Editing a minibinder against BilQ

The binder covered a largely helical surface of BilQ, the bilirubin utilization transcriptional regulator from Eubacteriales. There, aromatic and aliphatic side chains lay beside polar ones, and the 63-residue starting design met them mainly with its third helix. All structures and binding outcomes here came from computation, not from measurement.

Target sequence: MNNIGGINLYQPLSLYITSLKKDFDSFCNKRLQEMELSHGLMFFVIYIGNHPECSPKDLSTAIKADTGHTTRSVEKLVTAGFVTRKTKETDKRAFQLSLTEKGLNAFNEIKNLFTQWDEIALADISKEEKELLLKALSKLKKSSYPEQKIICKLSSY

Starting binder: MSEMEELFEQMMKDVDYKKMSEEEKKEFRESVEILASLDMDDDDEMFFLQAEIIISKFKSPNQ

Predicted starting complex, target first:
Amino acid sequence: MNNIGGINLYQPLSLYITSLKKDFDSFCNKRLQEMELSHGLMFFVIYIGNHPECSPKDLSTAIKADTGHTTRSVEKLVTAGFVTRKTKETDKRAFQLSLTEKGLNAFNEIKNLFTQWDEIALADISKEEKELLLKALSKLKKSSYPEQKIICKLSSY
Amino acid sequence: MSEMEELFEQMMKDVDYKKMSEEEKKEFRESVEILASLDMDDDDEMFFLQAEIIISKFKSPNQ
């Protein structure tokens, strides 16, 4: 195969991203197993911890999910001992959700989960290198409001 | 008002942004800017999980 015009592209960035994502996912899955918590329930634990005495309706609104999904997720958390559910004094058809001691332990683990991985991943990186790395990474991201710059540039070729 | 803007306004209320120090406000805004660079996808629970983790970081000092 001829290498014409210097087109011999190797893109180590995409390889590093793939490797880092694999390591991140593996770390999170291991911690979830230790917490005895499924991946899909993390949001509900952290939300209830941030919003004591919230209702199942609050959860559905916050994640843009239907009430059936929310109800099933809350039931799993109650059965597993992470969440308690009690009726409101002002409306006995309404529920208030709060964390148990087990739930609070899981909340604190989830709160720090990503930072713990960051510390491991950056352990050999100096403070100056980390600042330069994060600054460079932020330049690579796309804005949520304006057009995607990278896609627009590629389209113009 | 877009759904993304509604989310950010609720996050500011949840953390009581107006009572934060200027350094805390700066850190919160930087975290939210990074969050905003992600696509809000109806099926992407990671986006909403990250939003709540940001709230937990800034809401709890005495919390």

Candidate 1. D44->P, in the binder's third helix, was a predicted downgrade to binding. D44 had no lasting target contact, yet the proline variant could not be placed reliably. Proline restricts the backbone, which may have mattered in this sequence, but the contacts offered no explanation.

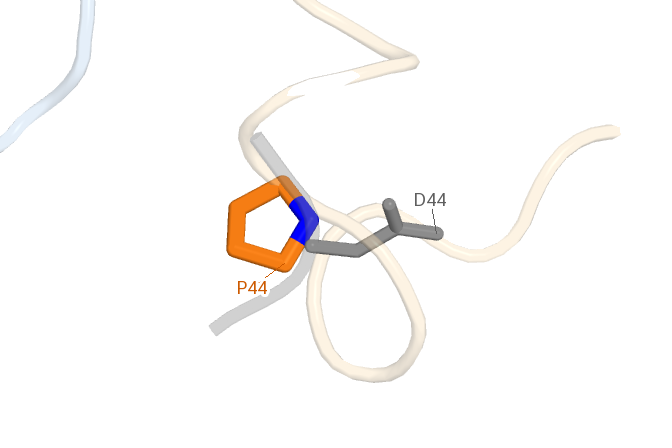
D44->P, with no target residue near enough to draw; close-ups show old side chains in gray, new ones in orange and target residues in blue. In every panel, a dashed line is a polar contact in that particular model; the discussion ignores those that don't recur across predictions.

Candidate 2. With M46->E in place, the binder was expected to bind worse. The third-helix methionine had rested against target F114, and without it no dependable complex emerged. In this arrangement, a carboxylate was probably a poor partner for the aromatic ring.

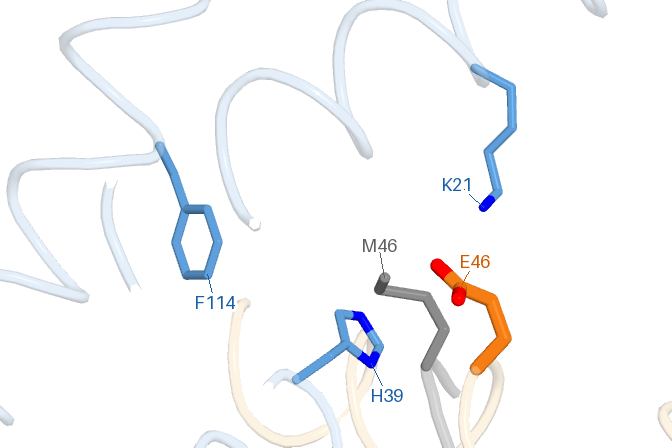
M46->E with target K21, H39 and F114.

Candidate 3. After L38->Y, M46->E and I53->L, the modelled hold was looser than that of the parent sequence, the best design so far. Loop residue L38 had no regular partner, M46 had met target F114, and I53 had met target I46 and F114. Placement became uncertain, as with M46->E alone, so the other edits could not be judged.

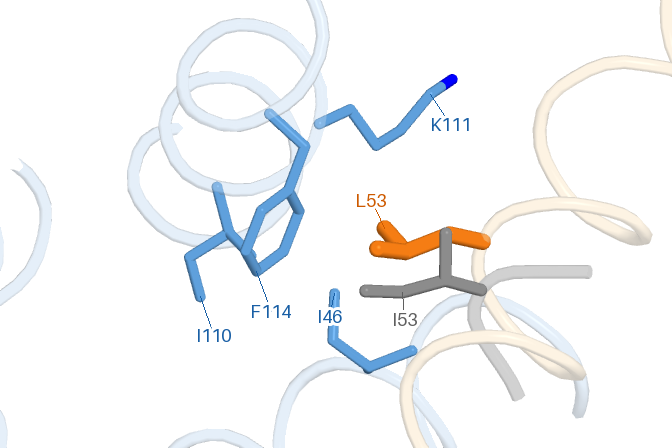
I53->L with target I46, I110, K111 and F114.

Candidate 4. The A36->W variant was predicted to bind about equally and was not kept. Neither side chain at this second-helix position engaged the target consistently. The binder shifted, bringing S56 against target I46 and K57 against target K111, without net benefit.

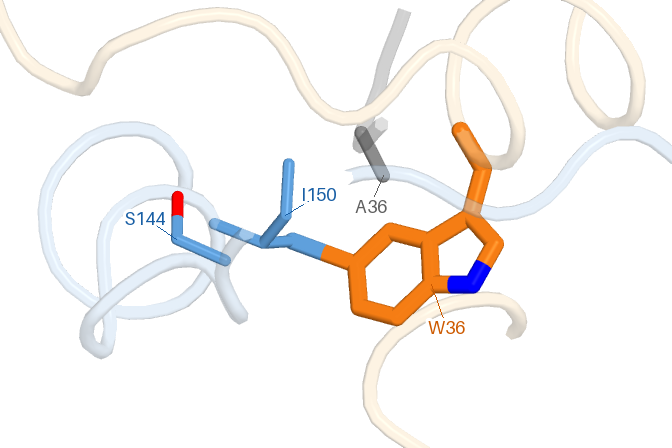
A36->W with target S144 and I150.

Candidate 5. S56->A was a predicted upgrade and entered the parent sequence. Alanine preserved serine's contacts with target F107 and K111 and added target I46. A methyl group probably suited this mostly nonpolar spot better than a hydroxyl, and alanine also favors helices.

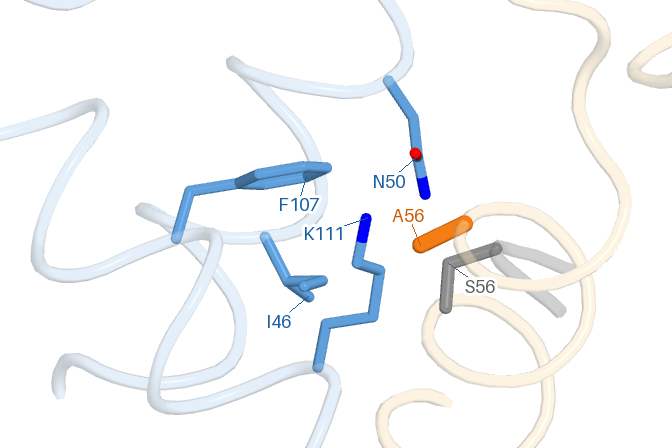
S56->A with target I46, N50, F107 and K111.

Candidate 6. With D41->Y, L49->V and K59->G, the binder was expected to bind worse. Loop position 41 stayed unengaged. V49 retained leucine's target partners M42 and F114 and added F43, but glycine lost K59's hydrogen bond to the target N50 backbone. As the binder moved, I53 gained target I46 and A56 lost it. The missing bond or poorer helix formation could have contributed.

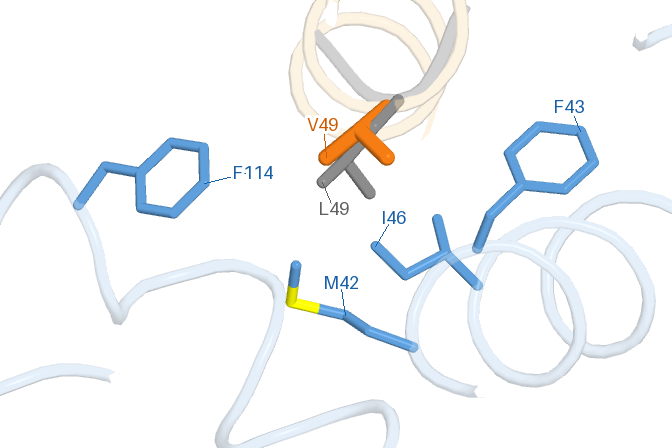
L49->V with target M42, F43, I46 and F114.

Candidate 7. After E45->Q, the computed hold was looser than the parent sequence's. Glutamine still lay against target I63, but binder M46 and L49 both lost target F114. The cost may have come from this weakened packing along the third helix.

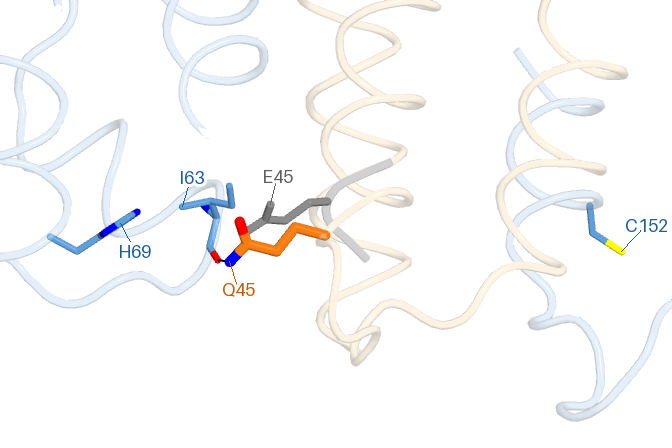
E45->Q with target I63, H69 and C152.

Candidate 8. The Q50->R variant was predicted to bind better and became the parent sequence. Both side chains contacted target F114, although the binder settled differently. Arginine can lay its long chain and charged tip against an aromatic ring, a possible reason for the gain.

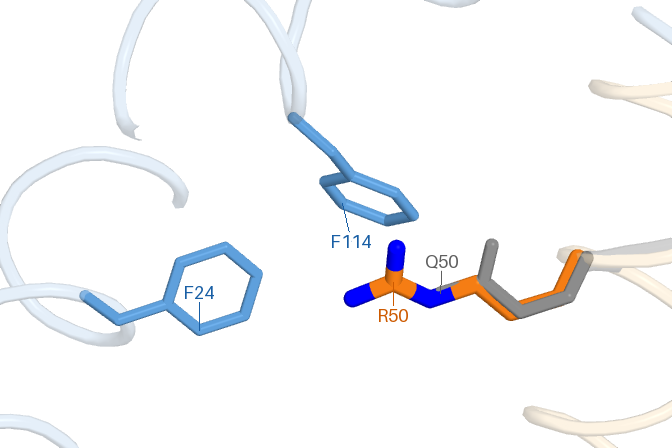
Q50->R with target F24 and F114.

Candidate 9. L38->I, D39->Y and R50->N amounted to a large predicted downgrade. Both original loop residues had grazed target K142, D39 had also brushed target P146, and R50 had leaned on target F114. The variant found no convincing placement. Shortening R50 was a plausible cause, though the loop edits could have shared the blame.

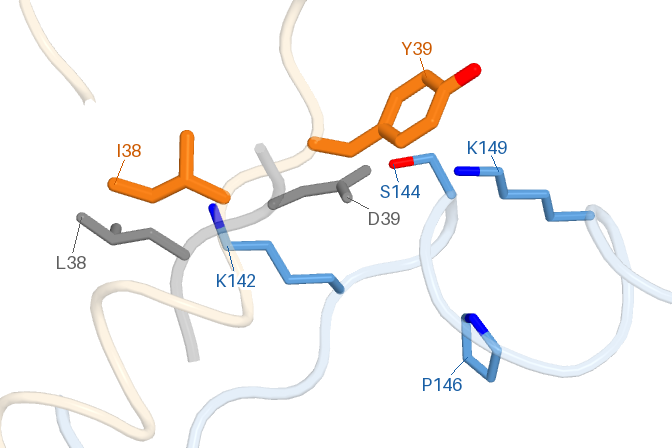
D39->Y and L38->I with target K142, S144, P146 and K149.

Candidate 10. With F8->I, D44->P and E45->Q, the binder was expected to bind better, and all were carried forward. Position 8, previously unengaged, now lightly touched target I150 and L154, while position 44 remained free. E45 had skimmed target H39 and G40; Q45 hydrogen-bonded to the G40 backbone, which an amide can do as a donor.

The binder also repositioned. In its first helix, E9 formed a salt bridge with target K153, and M12 met target L154 and Y157. Meanwhile, S37 lost a backbone hydrogen bond to target K142, and M46 left target F114. D44->P and E45->Q had each fared worse alone, so their effects apparently depended on the surrounding sequence.

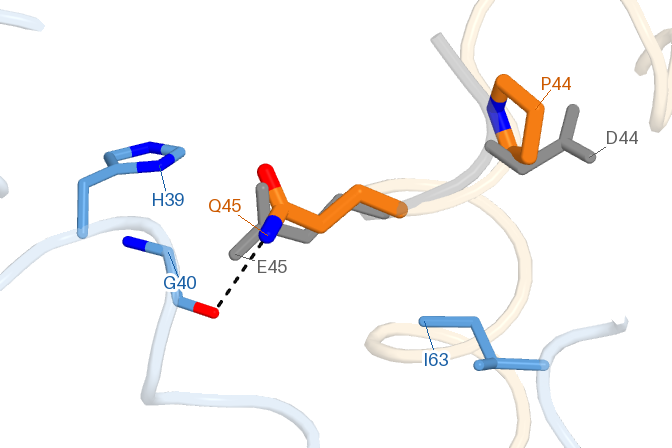
E45->Q and D44->P with target H39, G40 and I63, the old binder overlaid on the new pose.

Candidate 11. After E30->Q, S37->T and M46->E, the modelled hold was about as tight as before, and the parent sequence stayed. Position 30 remained unengaged, while T37 turned a glancing contact with target K141 into a fuller one. Position 46 only brushed target H39 before and after. Glutamate may have been tolerable now because methionine no longer covered target F114.

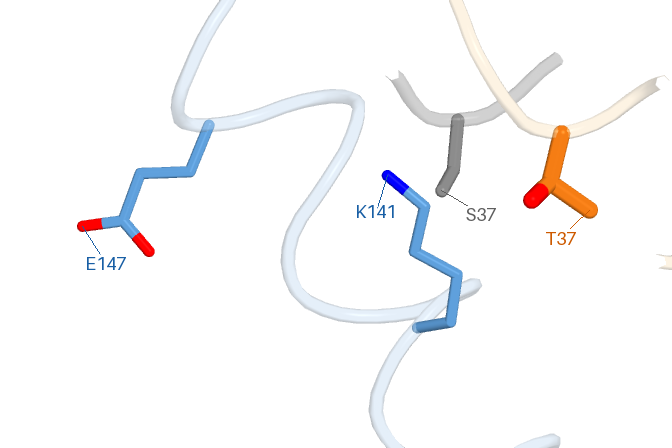
S37->T with target K141 and E147.

Candidate 12. The Y17->V, K18->A and R29->E variant was predicted to bind far worse. In the binder's loop, Y17 had hydrogen-bonded to the target L154 backbone and, with K18, contacted target Y157. Second-helix R29 had lain against target L154. No credible complex remained, suggesting that these long side chains collectively secured the target's C-terminal end.

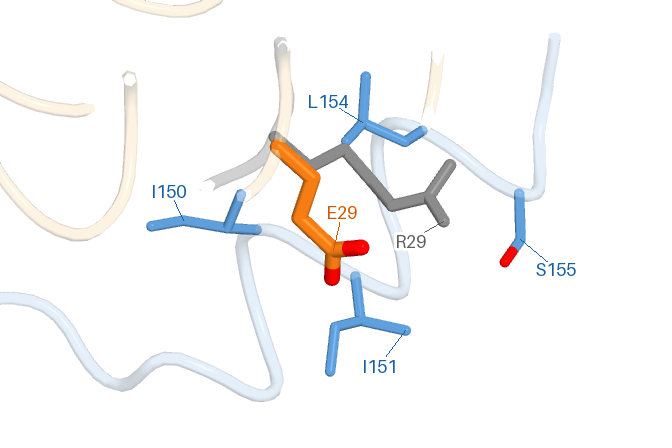
R29->E with target I150, I151, L154 and S155.

Candidate 13. S37->T, M46->E and F48->A formed a predicted upgrade and joined the parent sequence. Where serine had grazed target K141, T37 contacted both K141 and S143. E46 replaced a faint touch on target H39 with a hydrogen bond. A48 kept target F43 but gave up I63 and K64, which binder P44 took over. Q45 gained target F43, and I53 lost target I46. Removing the bulky ring may have let the helix's start settle closer, though F48->A was never tried alone.

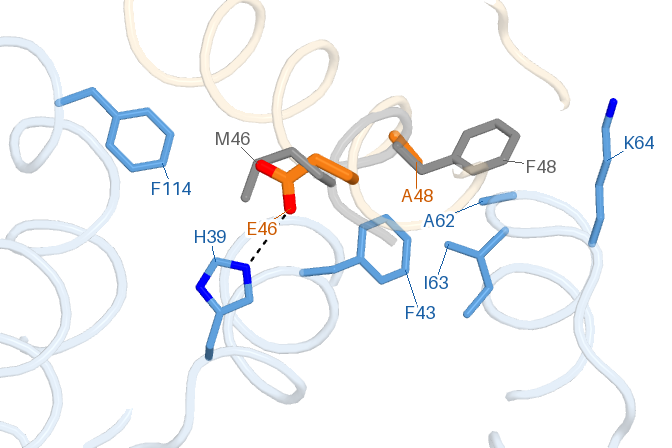
F48->A and M46->E with target H39, F43, A62, I63, K64 and F114.

Candidate 14. With N62->L, the binder was expected to bind about the same, and the edit was dropped. Neither residue in this terminal loop made a lasting target contact, so leucine apparently had nothing to bury itself against.

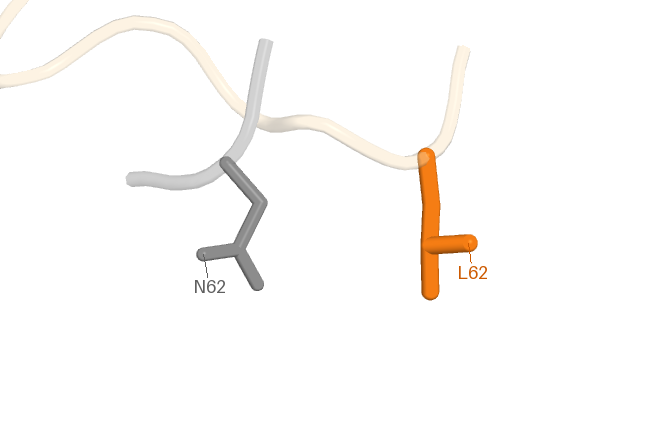
N62->L, the old binder overlaid on the new pose, with no target residue near enough to draw.

Candidate 15. After L49->I, the computed hold was looser than the parent sequence's. Isoleucine kept target M42, F43 and F114 and added H39, but binder Q45 and E52 lost target F43, and I53 lost target I110. Branching next to the backbone, also present in the earlier valine, may have disturbed the helix's fit.

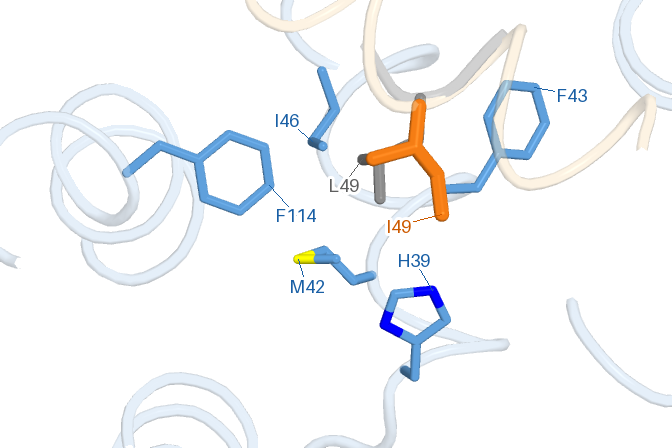
L49->I with target H39, M42, F43, I46 and F114.

Candidate 16. The M12->L, K18->D and A36->K variant was predicted to bind worse. M12 had contacted target L154 and Y157, and K18 had also met Y157. A36 had touched target I150 and made a backbone hydrogen bond to target S143. None of the replacements kept a steady partner.

As the binder moved, I8, E9 and Y17 lost target I150, K153 and Y157, respectively. A new T37 backbone bond to target K142 and an I53 contact with target I46 apparently could not compensate.

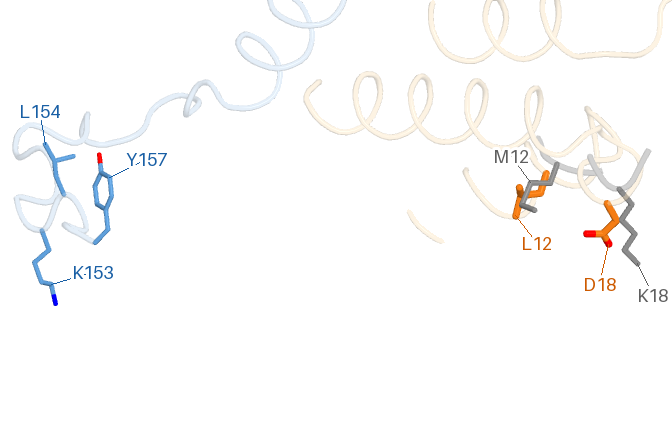
M12->L and K18->D with target K153, L154 and Y157.

Candidate 17. T37->V, R50->Q and I53->T were a large predicted downgrade. T37 had met target K141 and S143, R50 target F114, and I53 target I110 and F114. The variant could not be positioned with confidence. Reversing the favorable arginine edit and making position 53 more polar may both have undermined packing around F114.

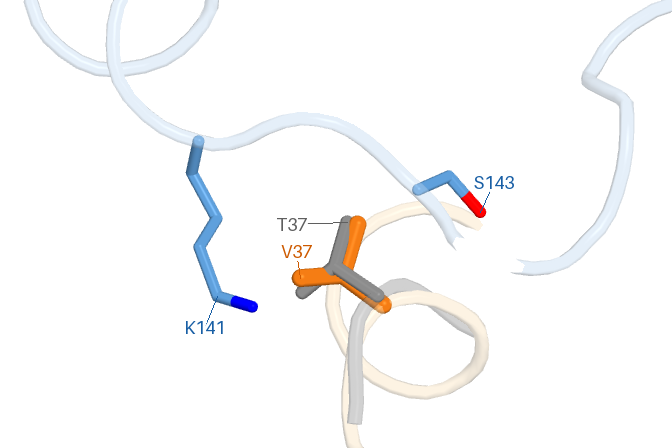
T37->V with target K141 and S143, the variant overlaid on the earlier design's pose.

Candidate 18. With P44->E, the binder was expected to bind far worse. Glutamate kept target K64 but lost I63, and binder Q45 lost both target F43 and its bond to the G40 backbone. A48 gained target I63 and I53 gained target I46. In this sequence, proline's rigid ring probably helped position the neighboring glutamine.

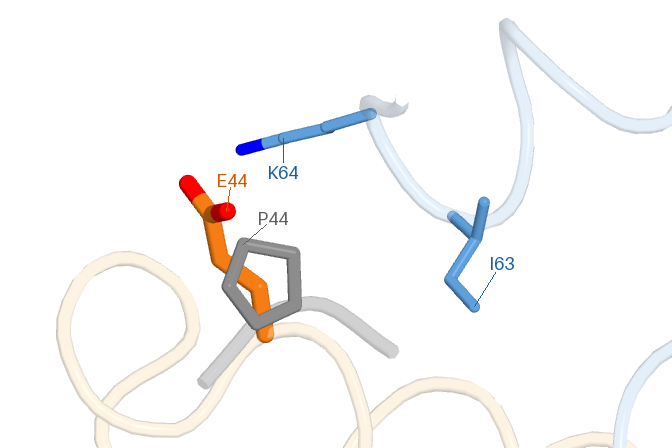
P44->E with target I63 and K64.

Candidate 13 was the best overall, with a confidently modelled interface and far better predicted binding than the start. It carried F8->I, S37->T, D44->P, E45->Q, M46->E, F48->A, Q50->R and S56->A.

Final binder: MSEMEELIEQMMKDVDYKKMSEEEKKEFRESVEILATLDMDDDPQEFALRAEIIIAKFKSPNQ

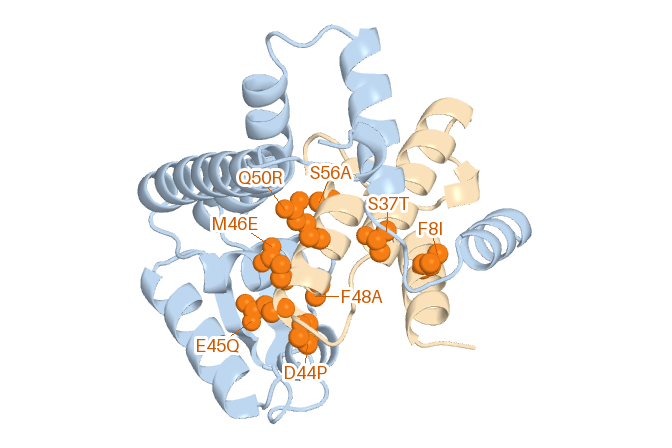
The final complex, with the target pale blue, the binder pale orange and changed side chains as orange spheres.

The predictions favored a third helix with nonpolar L49 and I53 and long R50 around target F114, and small A56 against target I46, F107 and K111. E52 and K59, present from the start, hydrogen-bonded around target N50. At the helix's beginning, the favored combination was rigid P44 against target I63 and K64, amide Q45 bonding to target G40 and H69, acidic E46 bonding to target H39, and small A48.

They also favored covering the target's C-terminal region: binder I8 and A36 at I150, E9 pairing with K153, and M12, Y17, K18 and R29 around L154 and Y157.

The predictions argued against branching next to the backbone at binder position 49, shortening R50, replacing P44 once it was seated, or stripping the C-terminal contacts. Glutamate at binder position 46 was disfavored while methionine there still covered target F114. Several of these preferences rested on combined edits, and those at binder positions 44 to 46 depended on the rest of the design.